# Designing a minibinder for an ArsR-family regulator

Our target is a bacterial transcriptional regulator of the ArsR family.

Target sequence: MEGTVRLFKALGDTTRLRLLSLLLQGEQCVCDLMFALQLPQSTVSRHLAYLKNSGWVKDCRRGVWSYYRIVGSSRPAHSQLLEILKTHLSGMEEIQEDLERLNQRLQIRKSDRCG

Starting binder sequence: PSIPEQILASAYNLANDFKEFREEIEGDDGDDREDQIEFYIKDLTERPEYLLGLIDEQEIESEELEEARAILEELLEQLQ

Every structure here comes from a model, and every effect on binding is predicted from those structures rather than measured.

## 1. D32N and F39H

We begin with two mutations, D32N and F39H. The binder's loop residue D32 forms a salt bridge with target K9, while F39, on helix 2, rests against target R6, Y50 and N53. Set against the parent sequence, our best design so far, this candidate is predicted to bind far more weakly. No reliable bound arrangement emerges, so we cannot inspect contacts or apportion blame.

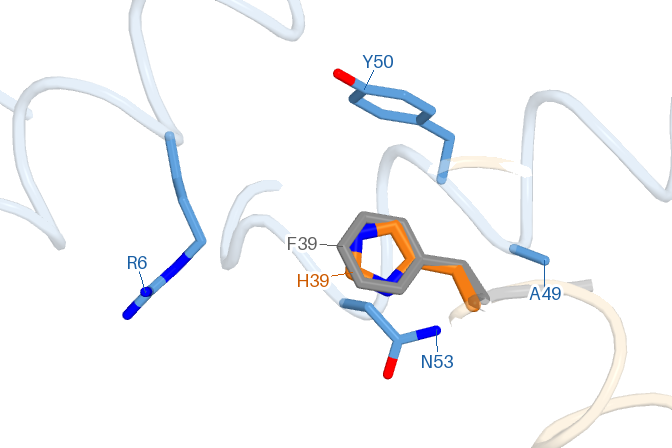
F39H beside target R6, A49, Y50 and N53, with the old side chain gray, the new one orange and target residues blue. Here and below, any dashes link polar atoms that lie close in one sampled model; the text counts only contacts that most of the models share.

## 2. Y50D

Now consider Y50D. The binder's own Y50, on helix 2, lies against target R61 and G63 and hydrogen-bonds to the G63 backbone. The prediction flags this one as probably looser than the parent sequence. Aspartate makes a salt bridge with target R61, which apparently cannot replace the tyrosine's broad surface and reach.

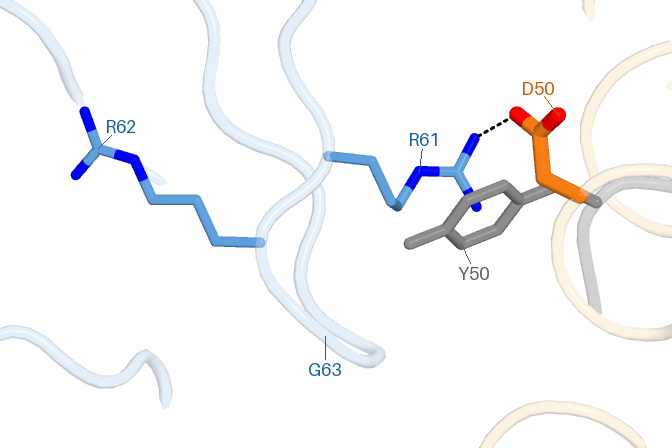
Binder Y50D with target R61, R62 and G63.

## 3. Y40H

Binder Y40, on helix 2, sits against target S45 and R46. If we make Y40H, binding is expected to be poorer. Histidine keeps both neighbors and adds target S42, but contacts shift elsewhere: binder S10 gains target W65, for instance, while binder F21 loses target R46. Perhaps the smaller ring seats the helices less favorably.

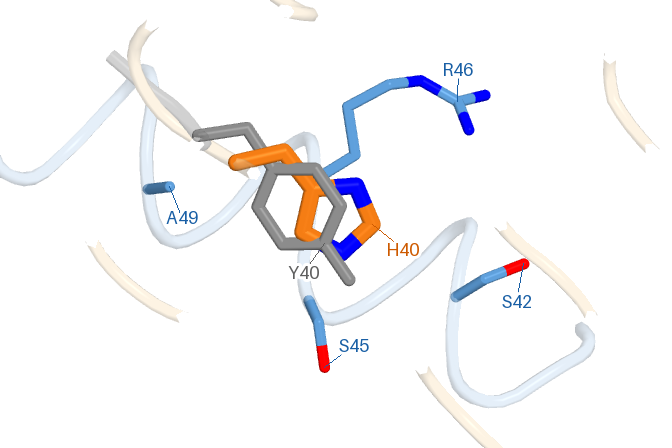
Y40H among target S42, S45, R46 and A49.

## 4. E46D

E46D shortens a helix 2 acid that pairs with target K52. Versus the parent sequence, it is predicted to bind about equally well. The aspartate pairs with target R61 instead, so one salt bridge seems to stand in for another. We keep glutamate.

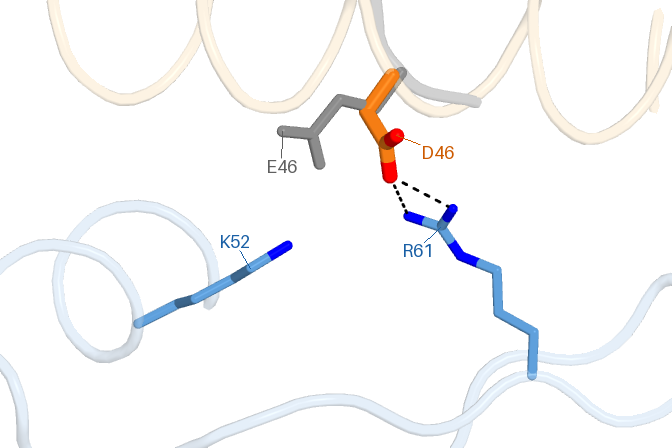
E46D with target K52 and R61.

## 5. D17N and R47Q

Next come D17N and R47Q. On binder helix 1, D17 hydrogen-bonds to target Q41 and touches S42; on helix 2, R47 hydrogen-bonds to target Y68, close to the positive R61. Compared with the parent sequence, modelled binding is essentially indistinguishable. Both hydrogen bonds go, leaving the asparagine against target Q41 and the glutamine grazing R61. Relief of charge repulsion may offset those losses. Neither mutation is kept.

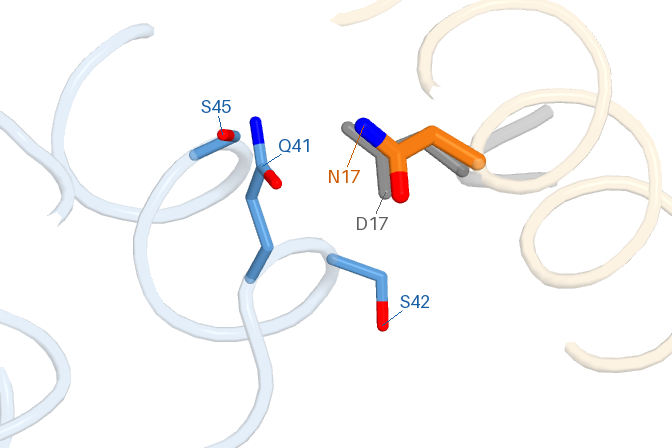
D17N near target Q41, S42 and S45.

## 6. F39D and E46D

Here F39D replaces the ring beside target R6, Y50 and N53, and E46D again shortens the partner of target K52. This candidate is flagged as probably looser in the model. The aspartates form salt bridges with target R6 and R61, respectively. Since E46D alone changes little, suspicion falls on F39D: partly burying a charge may cost more than its pairing returns.

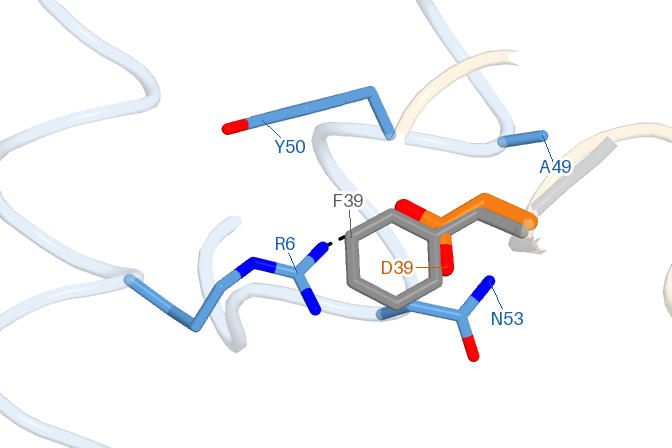
F39D facing target R6, A49, Y50 and N53.

## 7. Q6F and F39Q

Binder Q6, on helix 1, touches target V64, and binder F39 covers target R6, Y50 and N53. If we make Q6F and F39Q, binding is expected to be much poorer. The model cannot place the binder with confidence. A polar residue at position 39 is again a suspect, though the bulk of Q6F could also matter.

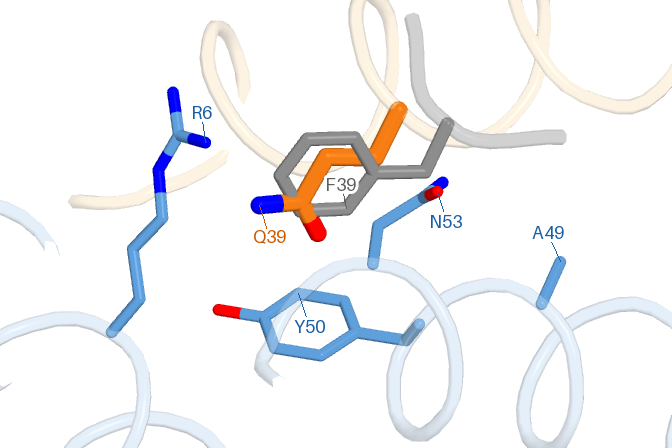
F39Q with target R6, A49, Y50 and N53.

## 8. Q36R and R47E

Q36R and R47E both alter helix 2, where Q36 touches target Y50 and R47 hydrogen-bonds to target Y68. Versus the parent sequence, the pair is predicted to bind worse. The new arginine still meets target Y50, and the glutamate trades the hydrogen bond for a salt bridge with target R61. That looks attractive, so the contacts don't readily explain the result.

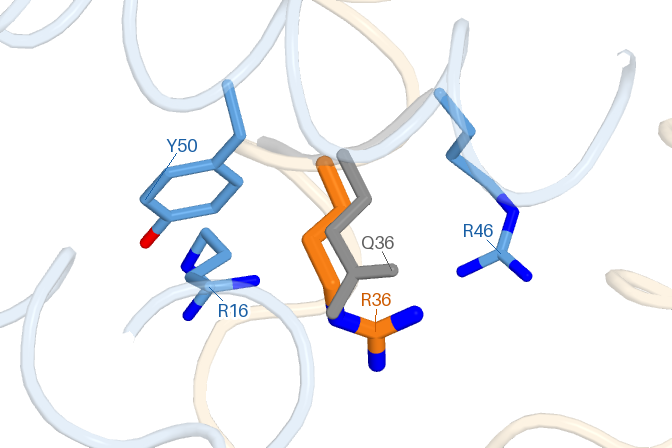
Q36R among target R16, R46 and Y50.

## 9. E20G

E20G removes a helix 1 side chain that touches and hydrogen-bonds to target S42. Set against the parent sequence, its predicted binding is far superior, and we carry it forward. Glycine hardly reaches S42, but binder E24 now hydrogen-bonds to that serine, and binder D17 to target S45. Meanwhile, binder L54 eases away from target G63 and V64. The glutamate may have been crowding out better interactions.

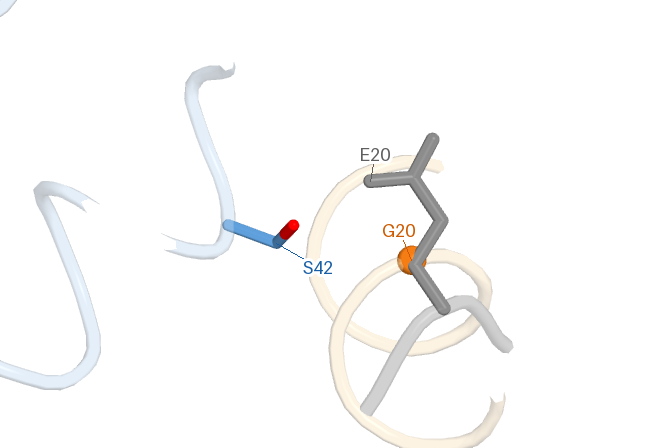
E20G beside target S42.

## 10. F39A

F39A trims away the ring, which now contacts target R6, A49, Y50 and N53. The prediction marks it as probably indistinguishable from the parent sequence, which we retain. Alanine still touches target A49 and N53. So the ring looks dispensable, and the earlier setbacks here may reflect polarity more than lost size.

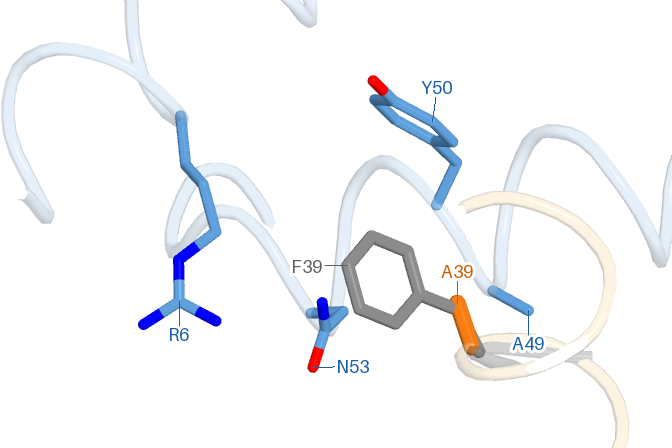
F39A near target R6, A49, Y50 and N53.

## 11. Y40H

We return to the binder tyrosine lying against target S45 and R46. If Y40H is made on top of E20G, binding is expected to be much poorer. Histidine again adds target S42, while binder D17 loses its hydrogen bond to target Q41 and binder F21 leaves target R46. The repetition suggests that tyrosine helps position helix 1.

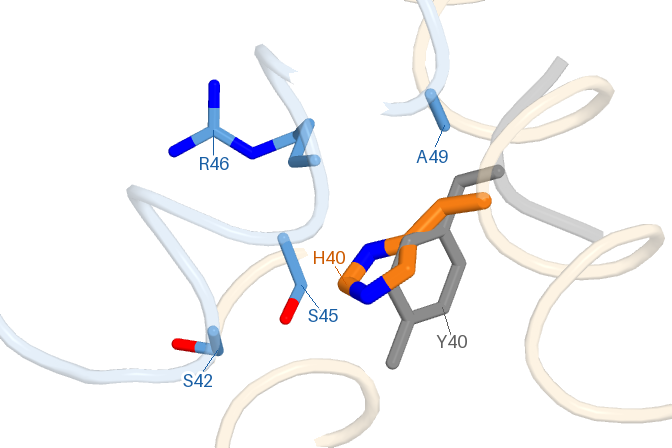
Y40H with target S42, S45, R46 and A49.

## 12. A15R and D28V

Now take A15R, on helix 1, and D28V, in the loop. Neither original residue contacts the target consistently. Versus the parent sequence, this candidate is predicted to bind better, and both mutations go forward. The arginine finds no lasting partner and the valine only brushes target R46, so contacts explain little. An indirect change in charge or loop shape is possible, but we cannot credit either mutation alone.

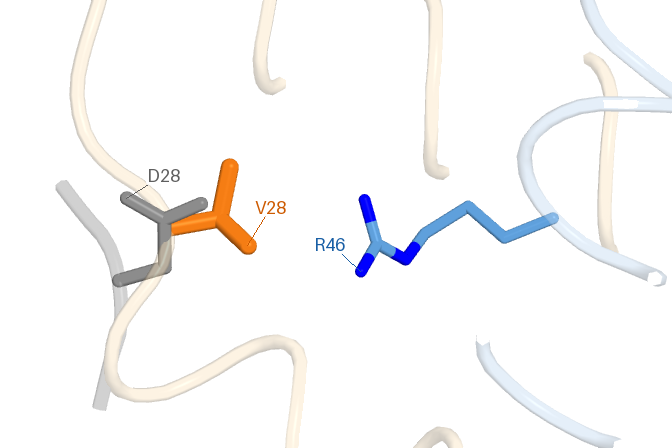
D28V beside target R46.

## 13. N13E and E46Q

N13E changes a helix 1 residue that skims target Q41, and E46Q neutralizes an acid now paired with target K52 and R61. Set against the parent sequence, computed binding is far inferior. Position 13 stays marginal, while the glutamine offers only a hydrogen bond to target K52. Losing the salt bridges is a plausible cause, although helix 1 contacts also rearrange and N13E may contribute.

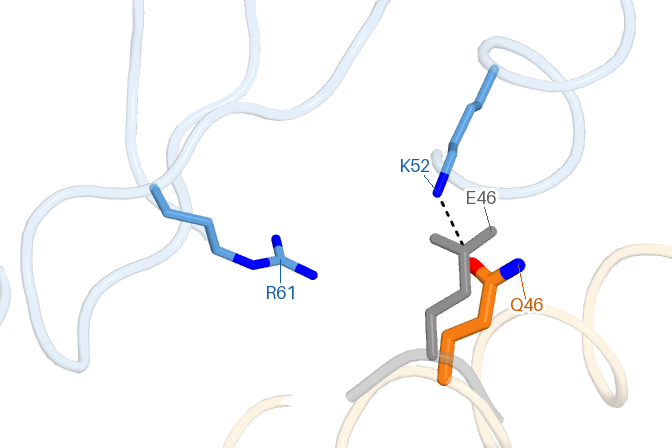
E46Q with target K52 and R61.

## 14. E24I and L54F

Next we have E24I and L54F. On binder helix 1, E24 hydrogen-bonds to target S42 and T43 and pairs with R46; on helix 2, L54 just reaches target G63 and V64. The model flags this candidate as probably much looser. Phenylalanine settles against those target loop residues, but isoleucine merely grazes R46. Extra packing seems a poor exchange for the glutamate's polar network.

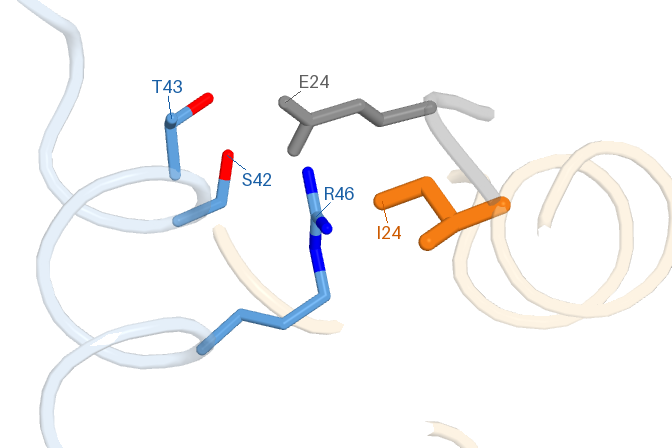
E24I facing target S42, T43 and R46.

## 15. F39N and R47I

Binder F39 covers the patch around target A49, while binder R47 now pairs with target D59 and hydrogen-bonds to S66 and Y68. If we make F39N and R47I, binding is expected to be far poorer. Asparagine retains only target N53, and isoleucine scarcely meets R61. Both sites lose interactions, so either could be responsible.

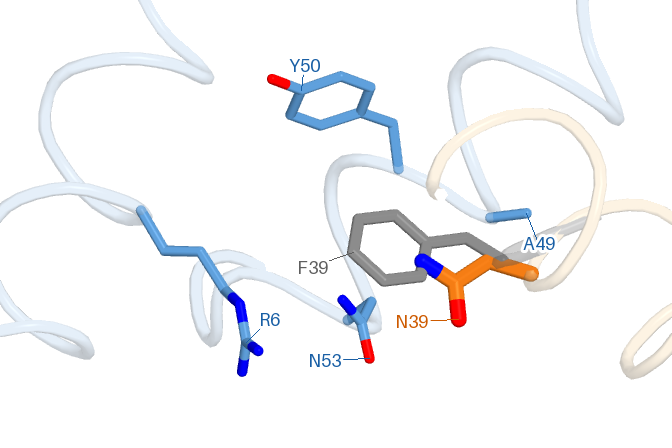
F39N among target R6, A49, Y50 and N53.

## 16. I25Q and Y50T

I25Q changes a helix 1 residue in slight contact with target R46. Y50T removes the binder ring that lies on target R61 and hydrogen-bonds to the G63 backbone. Versus the parent sequence, the pair is predicted to bind worse. Glutamine has no stable contact, and threonine only brushes target R61. As with Y50D, the shorter side chain may lack reach, though I25Q could share the blame.

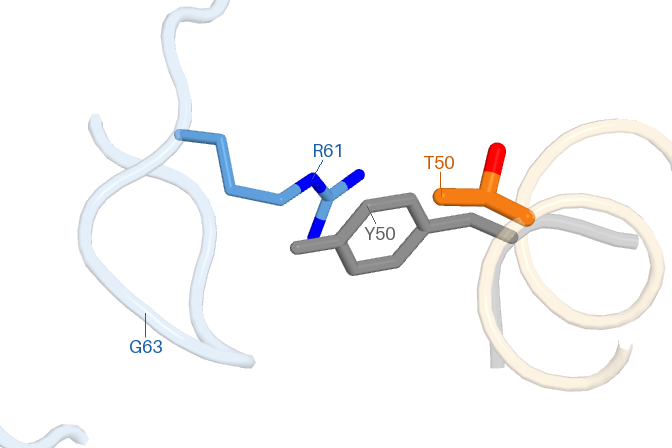
Binder Y50T with target R61 and G63.

## What this target wants

The best design is candidate 12, carrying A15R, E20G and D28V. It is predicted to bind far better than the start, with a confidently modelled interface.

Final sequence: PSIPEQILASAYNLRNDFKGFREEIEGVDGDDREDQIEFYIKDLTERPEYLLGLIDEQEIESEELEEARAILEELLEQLQ

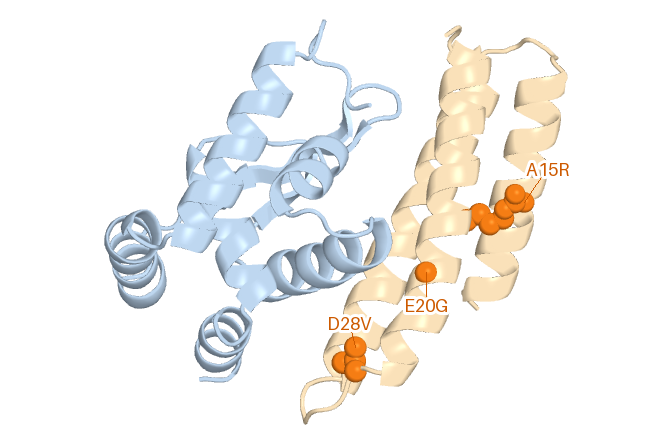
The final complex, with the target pale blue, the binder pale orange and side chains that differ from the start as orange spheres.

On binder helix 1, the predictions favor glycine over glutamate at position 20, apparently leaving room for E24 to engage target S42, T43 and R46. Binder D17 adds hydrogen bonds to target Q41 and S45.

On helix 2, they favor tyrosine at 40, against target S45 and R46, and at 50, reaching target R61 and G63. An acid at 46 suits target K52 and R61. Binder R47 engages target D59, S66 and Y68, although D17N with R47Q is tolerated in the starting design. Position 39 appears to prefer a nonpolar side chain, large or small. Away from the main contacts, A15R and D28V help as a pair, for unclear reasons.

The predictions discourage shrinking either tyrosine and, on the less certain evidence of paired mutations, making position 39 polar or removing the acids at 24 and 46. Be wary, too, of judging a mutation by a new salt bridge: several candidates gain one and still lose predicted affinity.